The target is a single-stranded DNA-binding protein from the bacterium Kurthia sibirica, one of a family that coats and protects exposed single strands of DNA. The site considered here is mostly the face of a β-sheet, with a few loop residues at its edge. The binder is a minibinder of 63 residues, folded as three helices. Every structure and every verdict on binding below is a prediction computed from a modelled interface, not a measurement.

Target sequence: MTNFNNNAQFIGRLARQPLVKAHKPNAQGVVTSATVLLTVAVKDTHQSTQADGTKGYGSQFVSVNAFVKDNNLLNRYKTFGTGDLVRVEAHIESNTHNGTHYQNIVVDAVVPLETKDIRDTRKANRSTQEKTTVANTGGLQF
Starting binder sequence: MSPVEIFFELLDKMNFIFESNDLTTEEKFERLEELIDKMEPISPSKASMLVSQYFIFKREFED

The target's site has three kinds of surface. One is basic, with Arg16, Lys21 and Lys24. One is largely nonpolar, with Leu19, Leu37, Phe67 and Val106. The third is polar and aromatic, with Asn95, His97 and Tyr102. In the starting model, the binder's helix 1 lays Phe7, Phe8 and Leu11 against the third surface. Helix 2 points Glu33, Asp37 and Glu40 towards the basic one, and helix 3 runs across the middle of the sheet. This starting design is the first "current lead", and each mutant is compared with the lead of its moment.

The first mutant carries V4I, near the start of helix 1, where Val4 only grazes the target's Asn95, Thr96 and His97. The V4I variant's predicted affinity probably sinks below that of the current lead, which stays unchanged. Ile4 now rests on Asn95, but nearby binder residues lose contacts: Glu5 with His97, Phe8 with Thr100 and Met49 with Tyr102. Perhaps the bulkier side chain disturbs its neighbours more than it helps.

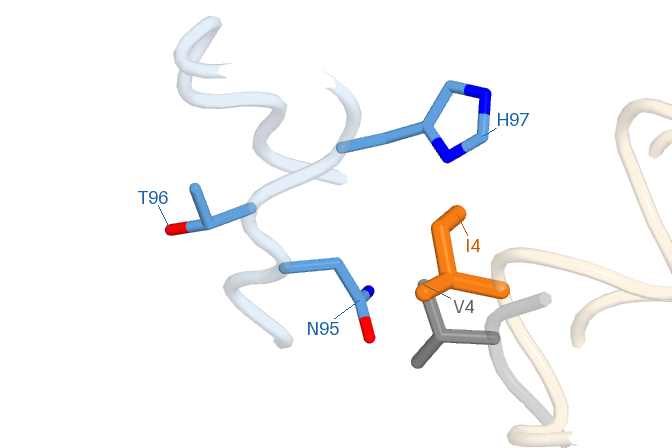
V4I, with the old side chain in gray, the new one in orange and the target's Asn95, Thr96 and His97 in blue. In every panel, a dashed line is a polar contact in that particular model; the text counts only contacts that most of the models share.

The next mutant combines V4K, D37E and S45G. Val4 makes its light touches, Asp37 on helix 2 lies against the target's Lys24, and Ser45 on helix 3 hydrogen-bonds to Glu93 and contacts Val106. Our model suggests that the trio strongly hinders recognition of the target, so none of it is kept. The model finds no trustworthy placement for this mutant, which leaves no new contacts to read and no way to divide the blame among the three mutations.

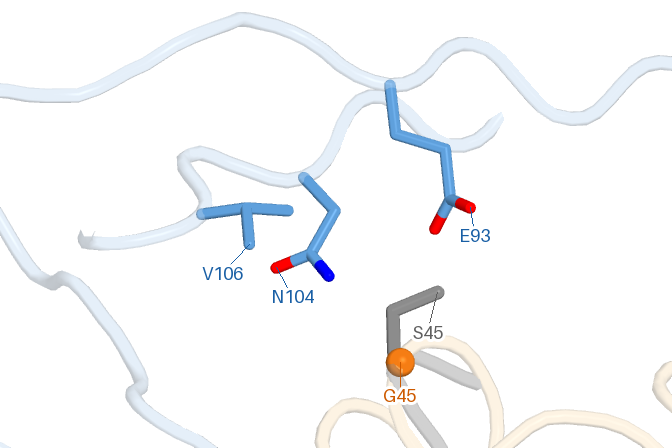
S45G, laid onto the earlier design's pose, with the target's Glu93, Asn104 and Val106.

V51I sits in the middle of helix 3, where Val51 packs against the target's Lys21 and Thr35. Predicted consequence of V51I: strengthened binding. Ile51 joins the current lead. It keeps both contacts and adds His23, probably because a larger nonpolar side chain covers more surface. Around it, Glu40 exchanges its hydrogen bond to Ser33 for one to His23 and its packing on Phe67 for packing on Lys24, while Ser45 gives up its bond to Glu93 and leans on Phe67.

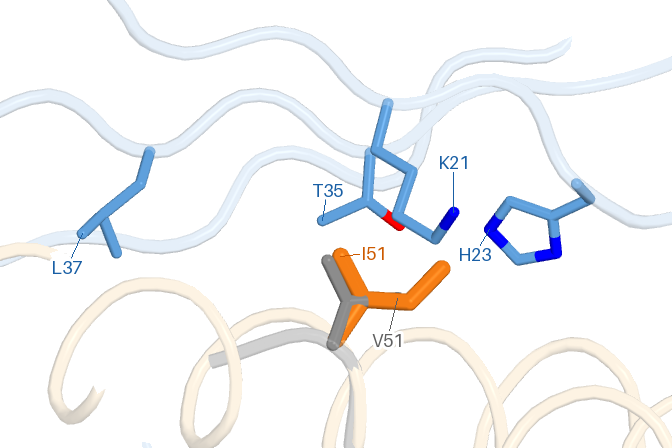
V51I, with the target's Lys21, His23, Thr35 and Leu37.

S48F changes another helix 3 residue. Ser48 hydrogen-bonds to the target's Thr35 and Asn65, bonds to Asn65 through its backbone as well, and packs on Phe67. On the matter of S48F, binding is predicted to suffer badly, and Ser48 stays. No reliable pose emerges, so the contacts cannot explain the result; a large ring replacing a small polar side chain may simply lack room here.

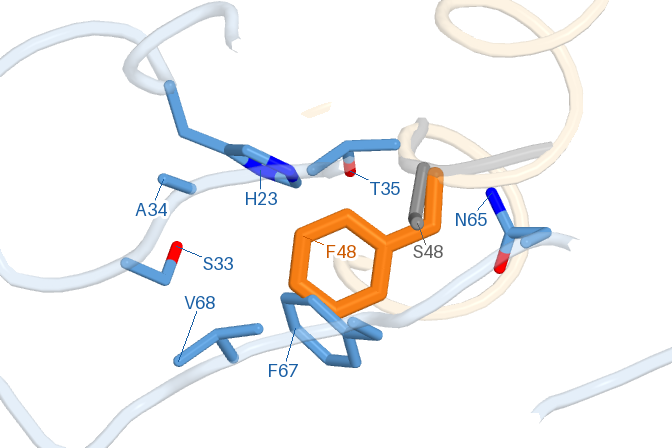
S48F, laid onto the earlier design's pose, with target residues including Thr35, Asn65 and Phe67.

R59M lies near the end of helix 3. Arg59 hydrogen-bonds to the target's Thr39 and Ser63 and packs on Leu19 and Arg16, although Arg16 carries the same positive charge. Following R59M, the modelled complex with the target is more stable, and Met59 enters the current lead. Met59 packs on Arg16, Leu19 and Leu37. The likely gain is the end of a clash between like charges, with a nonpolar side chain now facing the leucines.

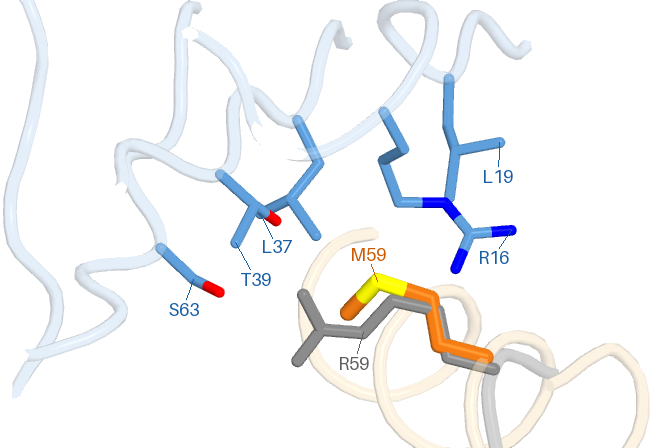
R59M, with the target's Arg16, Leu19, Leu37, Thr39 and Ser63.

F7M returns to helix 1, where Phe7 packs on the target's Asn95 and Tyr102. The F7M variant's predicted affinity probably sinks below that of the current lead, and Phe7 remains. Met7 holds no steady contact. Glu5 also loses His97, and Phe8 loses Thr96 and Thr100. New polar contacts appear, from Glu9 to His97, Asp12 to Tyr102 and Asp37 to Lys24, but they do not seem to make up for the missing aromatic ring.

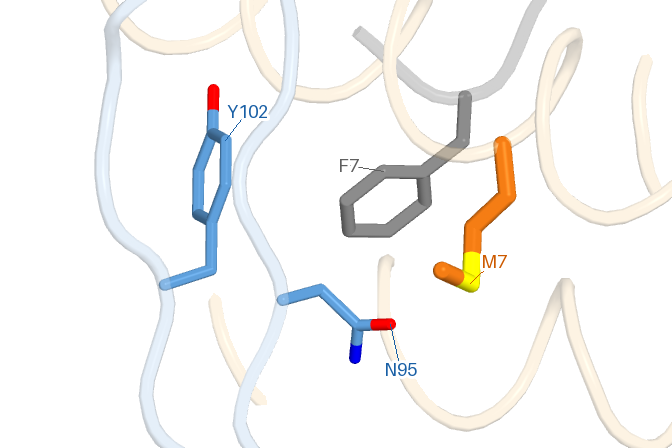
F7M, with the target's Asn95 and Tyr102.

N15R is at the far end of helix 1, where Asn15 has no steady contact with the target. Our model suggests that N15R does not noticeably affect recognition of the target, and the lead keeps Asn15. Arg15 only brushes Tyr102, which fits a position at the margin of the interface.

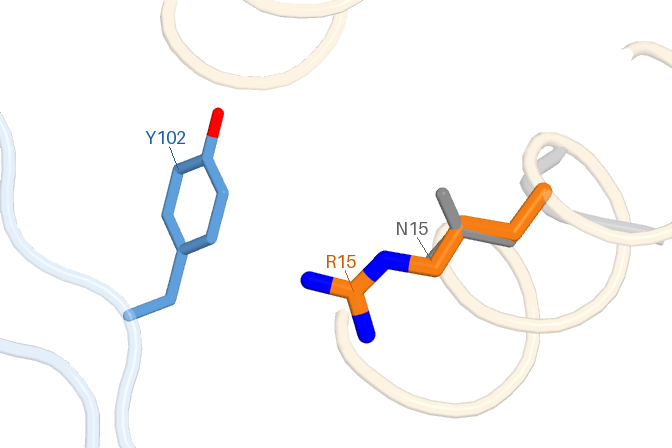
N15R, with the target's Tyr102.

D63E alters the binder's last residue, in the loop after helix 3, where Asp63 just reaches the target's Arg16. Predicted consequence of D63E: preserved binding, at about the same level. The lead keeps Asp63. Glu63 makes no steady contact, so the light touch it replaces probably contributes little.

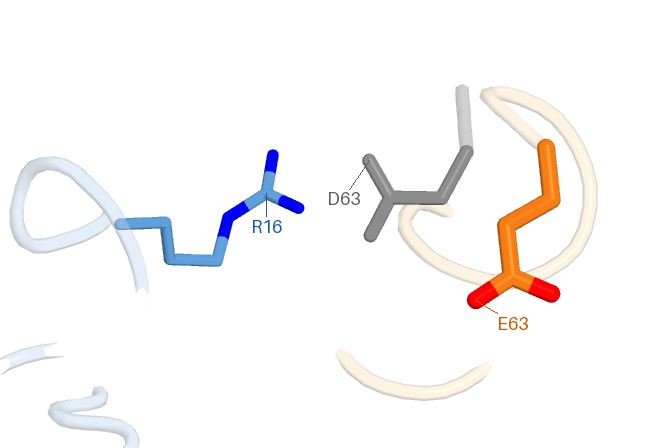
D63E, with the target's Arg16.

E40T is on helix 2. Glu40 hydrogen-bonds to the target's His23 and packs on both His23 and Lys24. On the matter of E40T, binding is predicted to suffer, so Glu40 stays. Thr40 still packs on Lys24 but loses His23 entirely. Thr is shorter and has no negative charge to offer this basic patch, which may account for the loss.

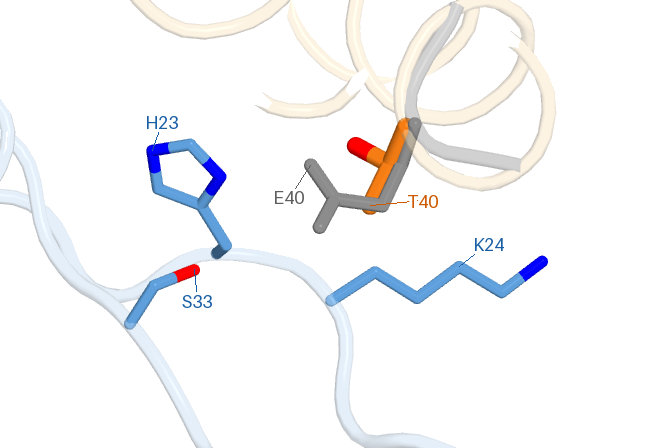
E40T, with the target's His23, Lys24 and Ser33.

D63Q revisits the last residue, whose Asp63 still only skims the target's Arg16. Following D63Q, the modelled complex is about equally stable, and Asp63 is retained. Gln63 has no steady contact. As with Glu63, little seems to depend on that touch.

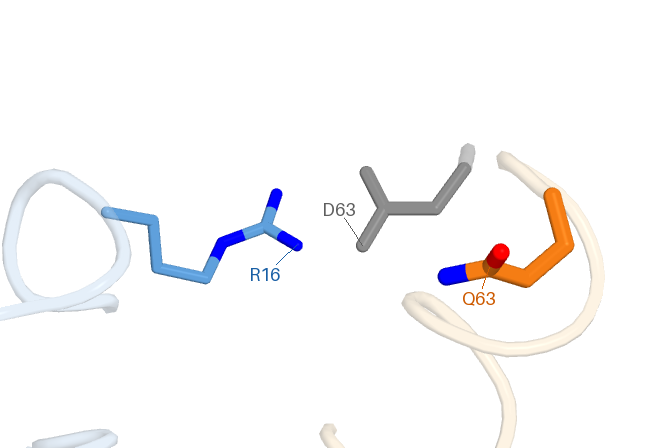
D63Q, with the target's Arg16.

The next mutant joins N15R, S48F and F55L. Asn15 touches nothing steadily, Ser48 has its hydrogen bonds to the target's Thr35 and Asn65 and its packing on Phe67, and Phe55 packs on Leu19, Val20, Lys21, Thr35 and Leu37. The affinity of the triple variant is predicted to stay about level with the current lead, which does not change. Phe48 now has a clear pose, packed on Thr35, Asn65, Ala66, Phe67 and Val106. Leu55 keeps Leu19, Thr35 and Leu37, and Ile56 gains Leu37, while Pro44 and Ser45 lose Phe67 and Met59 loses Leu19. The smaller Leu55 may help Phe48 fit, though Met59 is also new since S48F was tried alone.

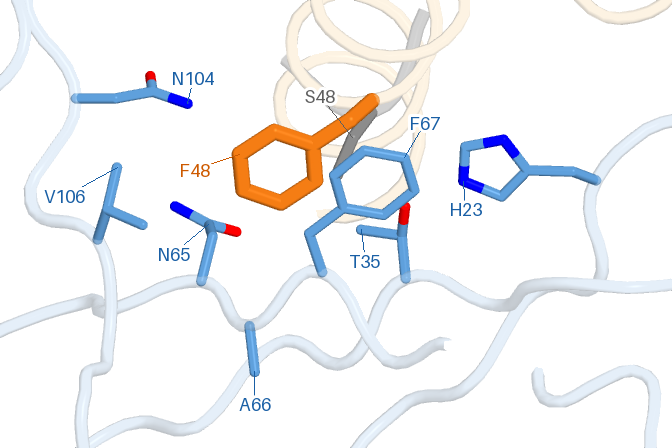
S48F within the triple mutant, with target residues including Thr35, Asn65, Phe67 and Val106.

A related mutant joins S48F, M49H and F55L. Ser48 and Phe55 start from the contacts just described, and Met49 packs on the target's Glu93 and Asn104. Our model suggests that this trio enhances recognition of the target, and all three mutations enter the current lead. Phe48 packs as in the previous mutant, and Leu55 holds Leu19, Lys21, Thr35 and Leu37. His49 hydrogen-bonds to Glu93 and Asn104 and also packs on Tyr102. Polar His49 probably suits these polar neighbours better than Met, but M49H is never tested alone.

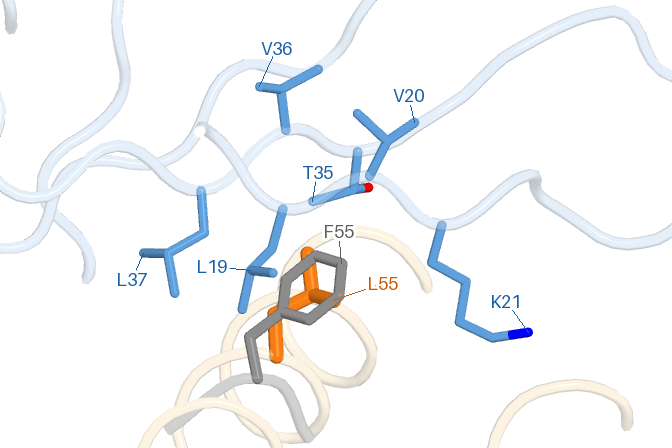
F55L within the triple mutant, with target residues including Leu19, Lys21, Thr35 and Leu37.

E62S is at the end of helix 3, where Glu62 forms a salt bridge with the target's Arg16. Predicted consequence of E62S: preserved binding, at about the same level. The lead keeps Glu62. Ser62 has no steady contact, so this salt bridge seems to add little.

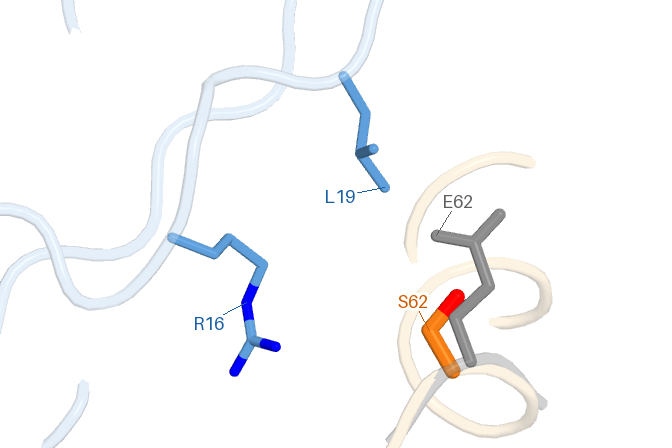
E62S, with the target's Arg16 and Leu19.

Another mutant combines F8Y, Q53V and L55H. Phe8 packs on the target's Asn95, Thr96, His97, Thr100, His101 and Tyr102; Gln53 hydrogen-bonds to Tyr102 and packs on it; Leu55 covers Leu19, Lys21, Thr35 and Leu37. On the matter of this trio, binding is predicted to suffer badly, and the lead is unchanged. With no dependable pose, the contacts cannot show which mutation matters most. Polar His55 facing leucines is one plausible problem.

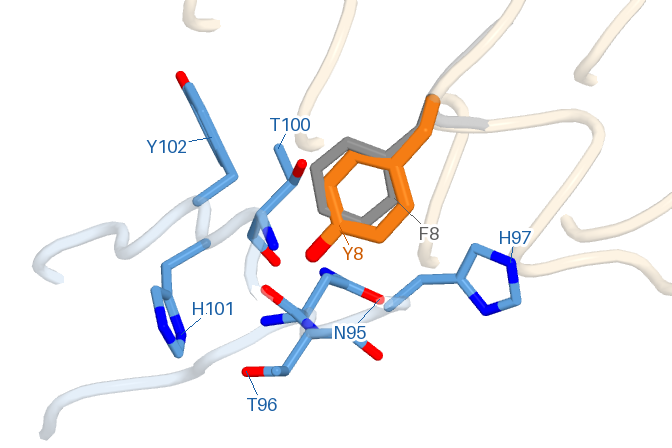
F8Y, laid onto the earlier design's pose, with target residues including Asn95, His97 and Tyr102.

E33Y is on helix 2, where Glu33 packs on the target's Lys21 and forms a salt bridge with it. Following E33Y, the modelled complex is far less stable, and Glu33 stays. Tyr33 still packs on Lys21, and its side chain hydrogen-bonds to the backbone of Ala22 and Lys24, while Glu40 loses its packing on Lys24. The missing negative charge opposite Lys21 is the likeliest cost.

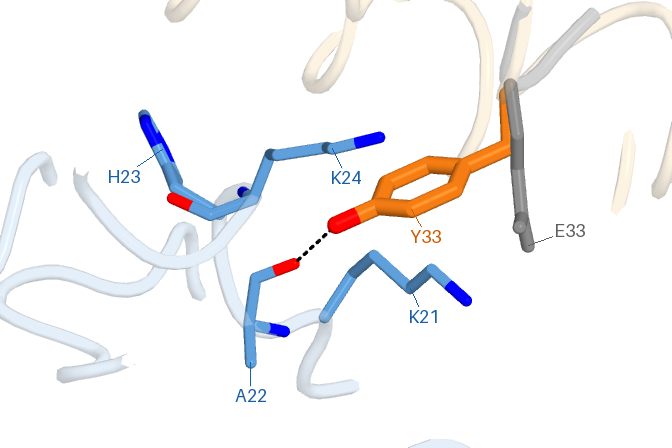
E33Y, with the target's Lys21, Ala22, His23 and Lys24.

The next mutant brings together F7Q, E33L and D63K. Phe7 packs on the target's Asn95 and Tyr102, Glu33 pairs with Lys21, and Asp63 now forms a salt bridge with Arg16. The affinity of this variant is predicted to sink far below that of the current lead, which keeps all three original residues. Gln7 has no steady contact, Leu33 scarcely reaches Lys21, and Lys63 brings a like charge near Arg16. Val4 and Glu5 lose His97 and Phe8 loses Thr96, despite new contacts from Met14 and Asn15 to Tyr102 and from Glu40 to the backbone of Lys24. Lost aromatic packing and lost charge pairing both fit the result, but their shares cannot be separated.

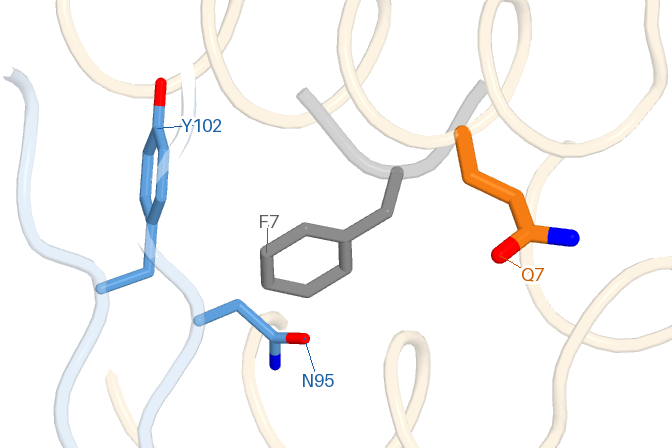
F7Q, with the target's Asn95 and Tyr102.

The last mutant carries F48Y on helix 3, where Phe48 packs on the target's Thr35, Asn65, Ala66, Phe67 and Val106. Our model suggests that F48Y strongly hinders recognition of the target, and Phe48 remains. Tyr48 packs only on His23 and Phe67. His49 gains Phe67, but Glu40 loses both His23 and Lys24. The added polar hydroxyl probably suits this mostly nonpolar pocket poorly.

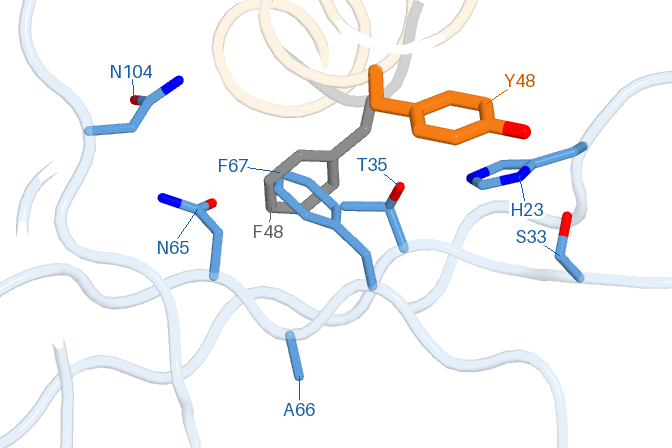
F48Y, with target residues including His23, Thr35, Asn65, Ala66 and Phe67.

The overall best is therefore the mutant that brought in S48F, M49H and F55L, on top of V51I and R59M. It is predicted to bind far better than the starting design.

Final binder sequence: MSPVEIFFELLDKMNFIFESNDLTTEEKFERLEELIDKMEPISPSKAFHLISQYLIFKMEFED

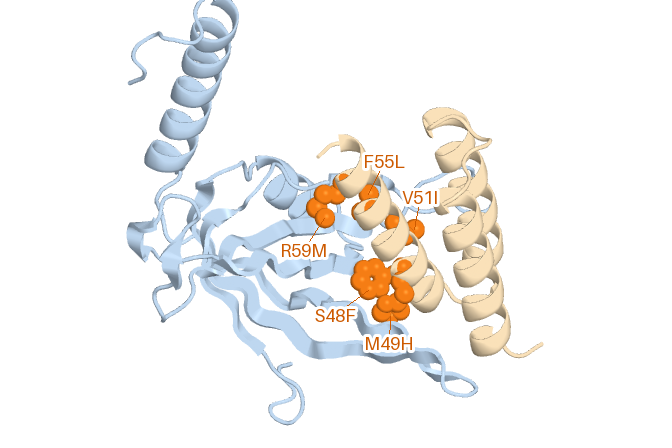
The whole final complex, with the target in pale blue, the binder in pale orange and the side chains that differ from the start as orange spheres.

What does this target want from a binder? On helix 1, the predictions favor an aromatic Phe7 against Asn95 and Tyr102. Phe8 beside it has the widest contacts on that helix, though it is changed only in company. Position 4 seems better left as Val than enlarged to Ile. On helix 2, they favor acidic side chains facing the basic patch: Glu33 for Lys21 and Glu40 for His23 and Lys24. Losing either one alone is predicted to cost binding.

Helix 3 carries the center. Ile at 51 and Met at 59 are favored as nonpolar cover, each on its own evidence. Phe48 appears to need the right surroundings, probably including a smaller Leu55, and it does not tolerate a change to Tyr. His49 looks helpful beside Glu93 and Asn104, but that rests on a comparison of combined mutants. Positions 15, 62 and 63, at the margins, accept the single changes tried with little predicted effect. What the predictions advise against is removing negative charge opposite Lys21, placing positive charge near Arg16, and trading aromatic or nonpolar packing for polar groups in the middle of the site. The advice about Arg16 is the least certain for position 63, where Lys is tried only alongside other mutations.